# Side-chain changes in a minibinder against a Bradyrhizobium HPP family protein

An arginine marked the site on the target, an HPP family protein from Bradyrhizobium, placing its positive charge beside a nonpolar patch of leucines, valines and methionine. The starting design, a 63-residue minibinder, laid two helices across this surface. All structures and outcomes here were computed, so they are plausible predictions that no experiment has checked.

Target sequence: MYEFLQETVANNMTKSARSVAPEMTVGDLYRLFARDDYDAYPVLRDDVVVGFVTKLDALKTFAFTPDQMLPHYADRMGTTVDEIMSSEVIAVEPDVNLQRVLQLMVANRLKSLPVIDRYHHLLGIIAREDVMRALARCTKRQAPSFVPCETARRLRLV

Starting binder: MSEKEELLEELKELLEDSKLVVELVEEDMETGDFDKEDAKKIMKYYKKSIKHYKEYIKILENQ

Modelled complex:
């Protein structure tokens, strides 16, 4: 736990994150998901993060079980990313600790979060795999104690 | 707040964070995307941490 509590978003994020426009069609978004190995894209308008769209959001557009199914490629031209995206974006700044990212991912069942500056410009993306890699790194370096050094010292004094 | 109360609060936070790690890893193991060997090592470490934090909390509460 100790080394993980010191890990930041800035040191673990993917800096070259691909984004999409709100006006992109779901058909073109689906082609991006089929080509790329990402689970989600930040949605940018004028270099500002305005939304977040997942592979699940795109799949729901094509499902027969909801009332609206668009199985034909010609019909997809009318459905856009801004119609299916999450506009309440859960994002973090680069100086945020991975502990906070962990809390957000578990509480909201998120696979990734956009990393933004104070002006909401996209700086990168932090994914569950990035958190898992940090945990793996920190676990391999584990100290003999399972508590922080200061906590372990205080326990010996009590 | 006393030193004992501060330590107890810190241990409870470490316990809760360790539980969140286990939950994250369990969810990821269902998808199969992360290296299974590394996922098992993370799981084993944090499950053991949970056990230790619970013991330390119990010791302090019984003083």
């Amino acid at each position: 736990m100790y080394e993980f509590l010191q890990e930041t978003v800035a040191n673990n994020m993917t800096k070259s994150a691909r984004s999409v426009a709100p006006e992109m069609t779901v058909g073109d978004l689906y082609r991006l998901f089929a080509r790329d190995d990402y689970d989600a894209y930040p949605v940018l308008r004028d270099d500002v993060v305005v939304g977040f769209v997942t592979k699940l959001d795109a799949l729901k557009t094509f499902a027969f079980t909801p009332d609206q199914m668009l199985p034909h490629y010609a019909d997809r031209m009318g459905t856009t990313v801004d119609e299916i995206m999450s506009s309440e974006v859960i994002a973090v700044e680069p100086d945020v600790n991975l502990q906070r990212v962990l809390q957000l991912m578990v509480a909201n069942r998120l696979k990734s979060l956009p990393v933004i500056d104070r002006y909401h410009h996209l700086l990168g993306i932090i994914a569950r795999e990035d958190v898992m890699r940090a945990l793996a790194r920190c676990t391999k370096r584990q100290a003999p104690s399972f508590v922080p050094c200061e906590t372990a010292r205080r326990l010996r004094l009590v | 707040m006393s030193e004992k109360e501060e330590l107890l609060e810190e241990l409870k936070e470490l316990l809760e964070d360790s539980k969140l790690v286990v939950e994250l890893v369990e969810e990821d193991m269902e998808t199969g995307d992360f290296d299974k060997e590394d996922a098992k090592k993370i799981m084993k470490y944090y499950k053991k941490s949970i056990k230790h934090y619970k013991e330390y909390i119990k010791i302090l509460e019984n003083q």

Each mutant was compared with its parent, the best design up to that point.

## Ser18Leu

Ser18, in the binder's first helix, only grazed the target's Met1. Leucine was predicted to be strongly deleterious. The mutant could not be placed reliably, so no contacts explained the result, though the larger side chain may have lacked room.

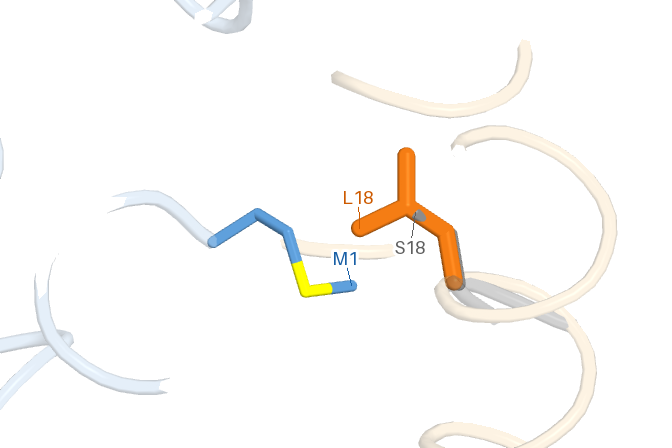
Ser18Leu laid onto the parent's pose near target Met1, with the old side chain gray, the new one orange and target residues blue. Throughout, dashed lines are the polar contacts of just the one model drawn; some don't hold up in repeat predictions, and the text doesn't count them.

## Glu27Pro

The binder's Glu27, late in the first helix, formed a salt bridge with that arginine, target Arg128. With proline, the modelled interaction got weaker. Pro27 hardly reached the arginine, which instead paired with binder Asp28 and hydrogen-bonded to the backbone of binder Leu24. This apparently did not make up for the lost bridge or proline's tendency to disturb helices.

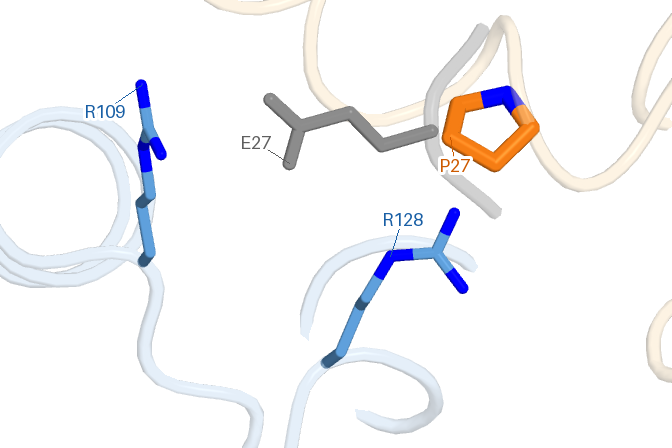
Glu27Pro with target Arg109 and Arg128.

## Lys41His

Lys41, in the binder's second helix, made marginal contact with target Thr139. The histidine mutant outperformed the starting design in silico and became the parent. His41 also only brushed Thr139, and binder Tyr45 lost its packing on target Phe146, so the contacts did not explain the gain.

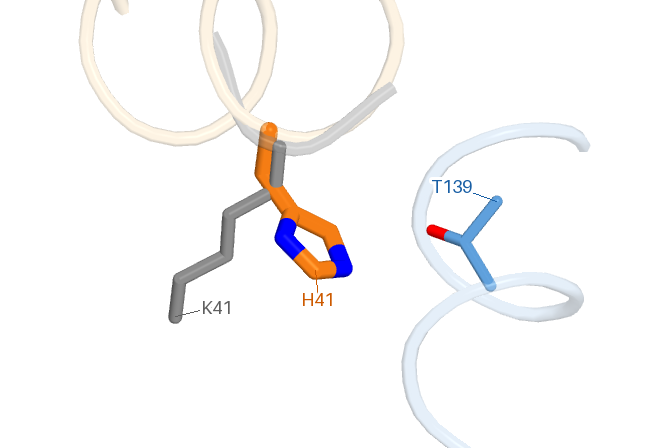
Lys41His beside target Thr139.

## Leu20Ile

In the first helix, binder Leu20 rested against target Leu102, Gln103 and Val106. Isoleucine underperformed in silico. It kept only Leu102 and Val106, and binder Leu24 lost target Val131, although binder Asp17 gained a hydrogen bond to Gln103. Branching close to the backbone probably suited this patch less well.

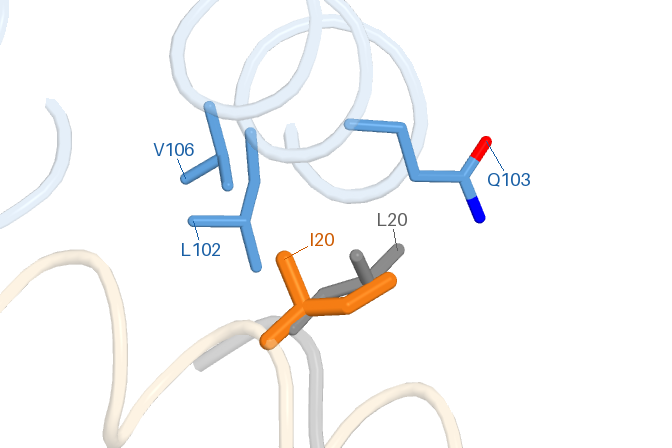
Leu20Ile against target Leu102, Gln103 and Val106.

## Glu10Lys

Glu10, early in the binder's first helix, had a salt bridge to target Arg154 and a hydrogen bond to target Thr151. Reversing its charge made the modelled interaction much weaker. Lysine found no lasting partner and was probably repelled by Arg154. A new bridge from binder Glu27 to target Arg109 did not compensate.

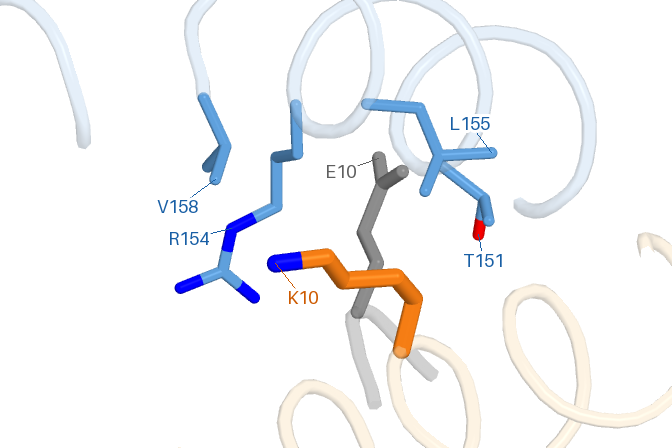
Glu10Lys with target Thr151, Arg154, Leu155 and Val158.

## Asp38Phe

From the second helix, binder Asp38 touched target Ala136 and formed a salt bridge with target Lys140. The phenylalanine mutant underperformed badly in silico. It had no dependable pose, plausibly because a bulky ring had replaced a compact, charge-paired group.

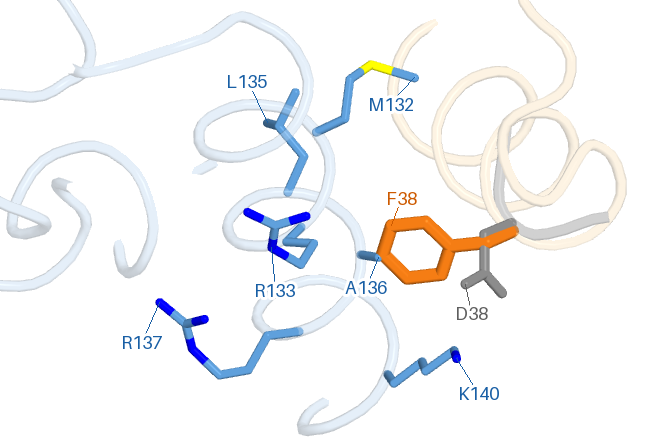
Asp38Phe laid onto the parent's pose, among target residues including Ala136 and Lys140.

## Tyr45Leu

Tyr45, midway along the binder's second helix, lay against target Thr139 and Pro144 and hydrogen-bonded to target Gln142. Leucine was predicted to be highly deleterious. No convincing complex emerged, suggesting that the ring's reach, its hydroxyl or both mattered here.

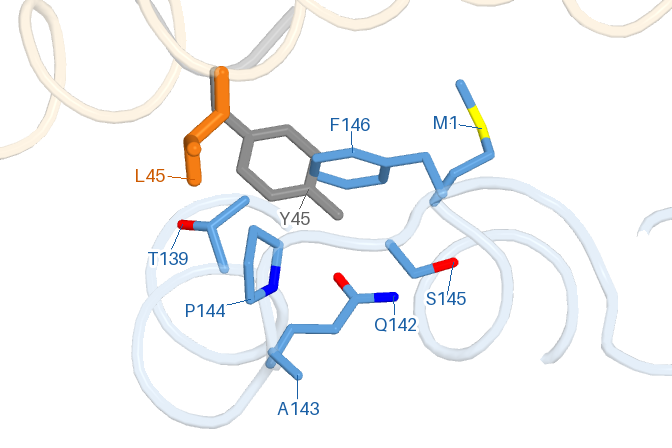
Tyr45Leu with target Thr139 and the loop from Gln142 to Phe146.

## Leu24Ile

The binder's Leu24, in the first helix, sat among target Leu102, Val106, Arg128, Val131 and Met132. Isoleucine weakened the modelled interaction. Of those partners it retained just Leu102 and Arg128, and binder Glu23 lost Val106. Despite some new contacts elsewhere, the likely cost was a less well filled pocket.

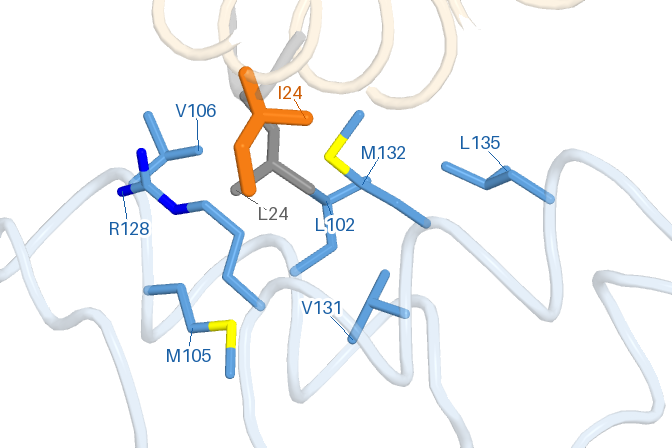
Leu24Ile among target residues including Leu102, Val106, Arg128, Val131 and Met132.

## Glu23Arg

Glu23, in the binder's first helix, leaned on target Val106. The change to arginine was predicted to be deleterious. That contact survived, but target Arg128 switched its salt bridge from binder Glu27 to binder Asp28. The added positive charge may have upset the local pairing.

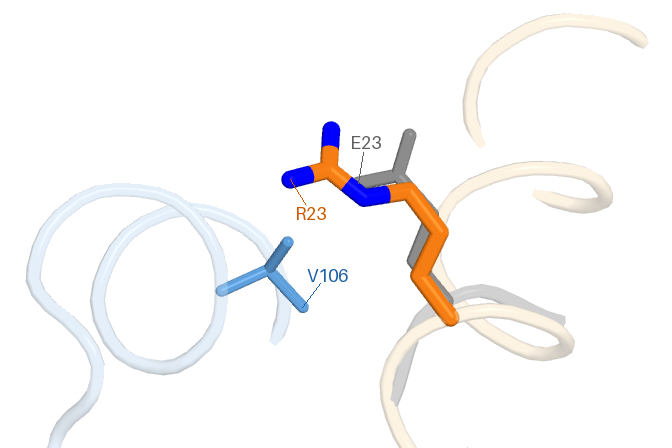
Glu23Arg beside target Val106.

## Leu24Tyr

The parent still had Leu24 against target Leu102, Val106, Arg128, Val131 and Met132. With tyrosine the modelled interaction got stronger, and the change was carried forward alongside His41.

Tyr24 kept all those partners and also reached target Met105 and Leu135. Its backbone hydrogen-bonded to Arg128, and it made a further hydrogen bond to that arginine's backbone. The ring probably filled the nonpolar pocket more completely while its hydroxyl found a polar partner.

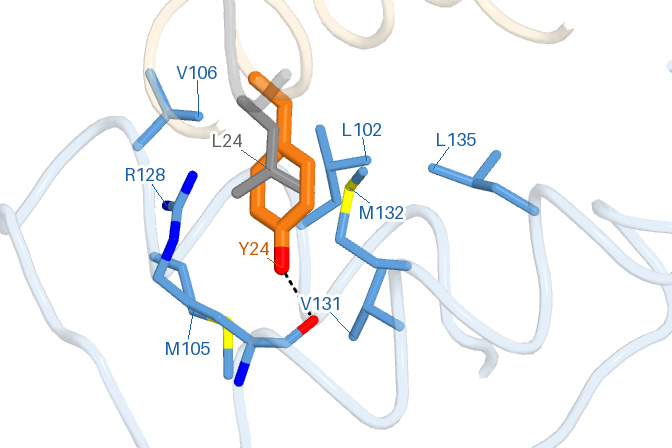
Leu24Tyr in the target pocket that includes Met105, Arg128, Met132 and Leu135.

## Asp33Glu

Asp33, in the loop between the binder's helices, had no persistent contact with the target. Glutamate was predicted to be beneficial, and joined Tyr24 and His41 in the parent. It formed a salt bridge with target Lys111, presumably because the extra methylene brought its charge within reach. Binder His41 also gained a hydrogen bond to target Thr139, while some packing elsewhere was lost.

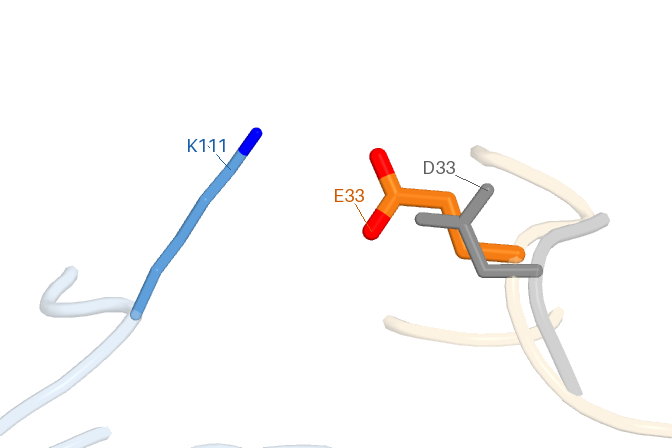
Asp33Glu with target Lys111.

## Tyr24Leu

Binder Tyr24 spanned the pocket and hydrogen-bonded with target Arg128. Restoring leucine made the modelled interaction much weaker. Those bonds disappeared, as did the contacts with target Met105 and Leu135, and binder His41 let go of target Thr139. The reversal supported the idea that tyrosine's reach and hydrogen bonding were behind its advantage.

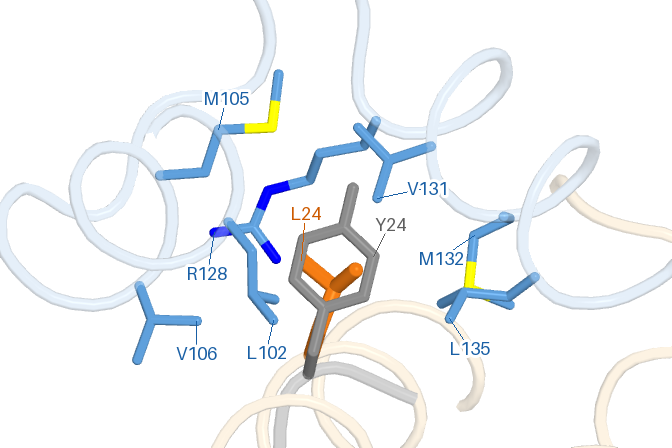
Tyr24Leu among target residues including Met105, Arg128 and Leu135.

## Glu13Phe

Glu13, in the binder's first helix, had no regular partner on the target. Phenylalanine underperformed by a wide margin in silico. The mutant's placement was uncertain, and contacts offered no explanation. Trading a charge for an exposed ring may have affected the binder itself.

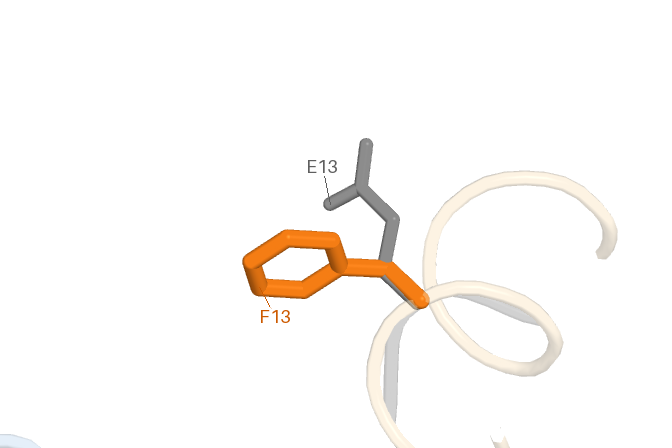
Glu13Phe laid onto the parent's pose, with no target residue near enough to draw.

## Leu14Phe

In the first helix, binder Leu14 touched target Pro148. Phenylalanine was predicted to be deleterious. The ring kept Pro148 and added target Tyr2 and Leu5, so lost contacts were not the cause. The extra bulk may have fitted awkwardly.

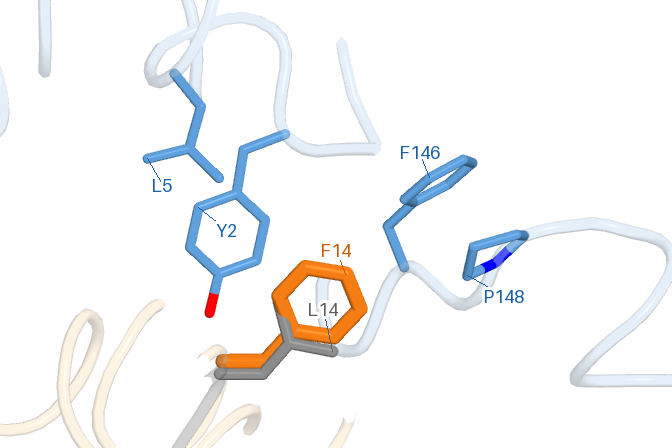
Leu14Phe with target Tyr2, Leu5, Phe146 and Pro148.

## Tyr46Phe

Tyr46, in the binder's second helix, packed against target Leu135 and Thr139. Removing its hydroxyl was predicted to be neutral, and the parent kept tyrosine. Phe46 held both partners and added target Met1, while other contacts came and went nearby. The hydroxyl appeared dispensable.

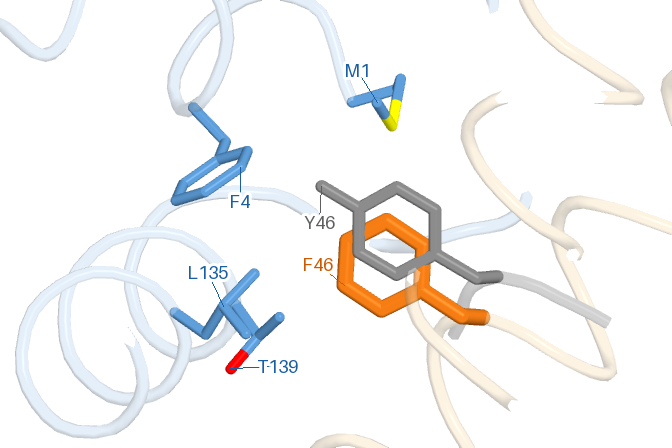
Tyr46Phe with target Met1, Phe4, Leu135 and Thr139.

## Asp28Val

Asp28, near the end of the binder's first helix, lay against target Met132. With valine, the modelled interaction became far weaker. Val28 touched both Met132 and target Arg128, but the hydrogen bonds from the binder's Tyr24 backbone to Arg128 and from its His41 to target Thr139 were lost. A branched, uncharged residue may have disturbed the arrangement around the arginine.

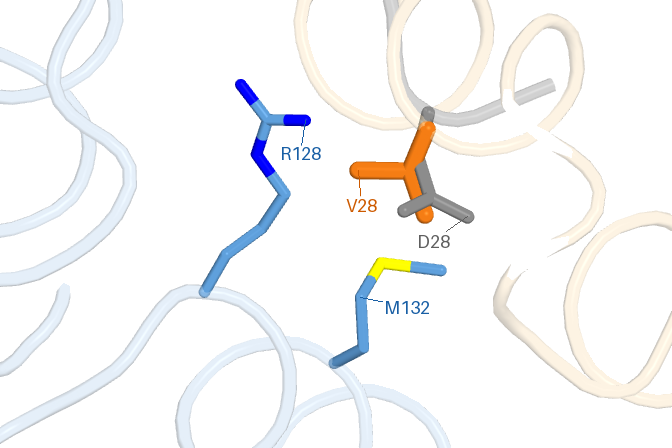
Asp28Val with target Arg128 and Met132.

## Tyr24Gln

The binder's Tyr24 contacted the pocket's leucines, valines and methionines as well as target Arg128. The glutamine mutant severely underperformed in silico. It gave no trustworthy pose. Glutamine can form hydrogen bonds but lacks a broad nonpolar face, which this pocket probably required.

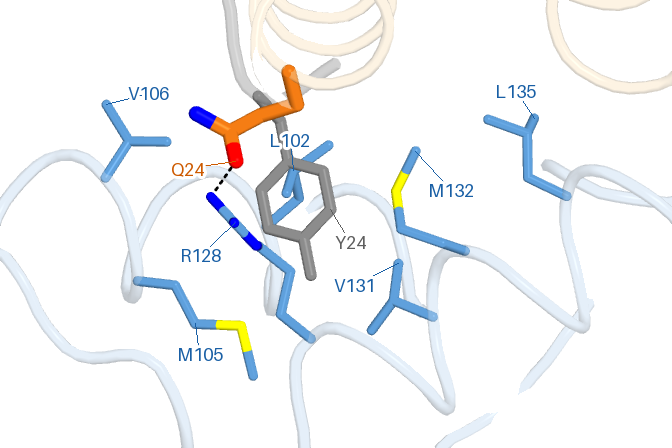
Tyr24Gln among target residues including Leu102, Met105, Arg128 and Met132.

## Glu6Leu

Glu6, near the start of the binder's first helix, made no sustained target contact. Leucine was predicted to be strongly deleterious. It found no steady partner either, but the pose shifted: binder Asp38 lost target Ala136 and Lys140, and binder His41 lost its hydrogen bond to the backbone of target Thr139. Local contacts did not explain the movement.

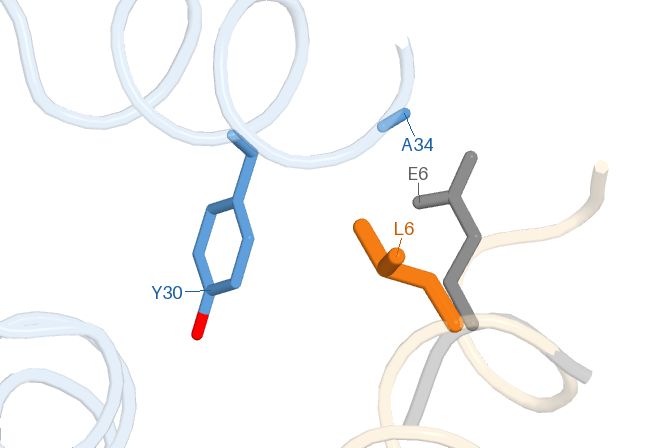
Glu6Leu with the parent laid onto the mutant's pose, near target Tyr30 and Ala34.

## The design with Leu24Tyr/Asp33Glu/Lys41His

The best design carried Leu24Tyr/Asp33Glu/Lys41His. It far outperformed the starting binder in silico, and its interface was predicted with confidence.

Final binder: MSEKEELLEELKELLEDSKLVVEYVEEDMETGEFDKEDAKHIMKYYKKSIKHYKEYIKILENQ

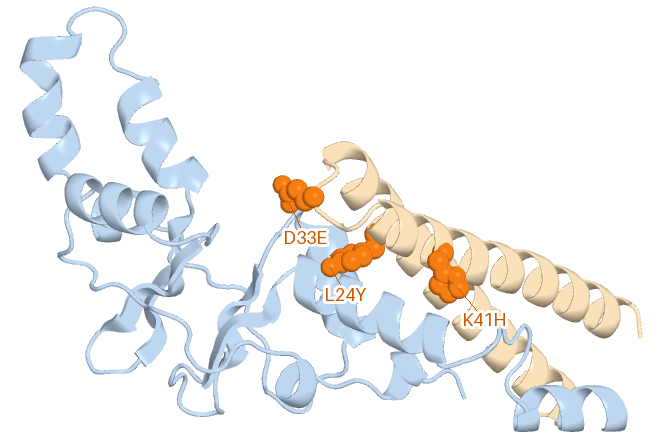
The whole final complex, with the target pale blue, the binder pale orange and the side chains that differ from the start as orange spheres.

## What this target wants from a binder

The predictions favored tyrosine at binder position 24, where it filled the nonpolar pocket and hydrogen-bonded with target Arg128. Leucine, isoleucine and glutamine all did less well. Elsewhere on the binder, they preferred leucine to isoleucine at 20, leucine to phenylalanine at 14, tyrosine to leucine at 45 and histidine to lysine at 41. Either tyrosine or phenylalanine served at 46.

Around this core, they favored acidic binder residues facing the target's positive charges: Glu10 with Arg154, Glu27 with Arg128, Glu33 with Lys111 and Asp38 with Lys140. They argued against positive charge at binder positions 10 and 23, proline at 27, and the nonpolar replacements tried at 6, 13, 18, 28 and 38, even where the original residue scarcely met the target.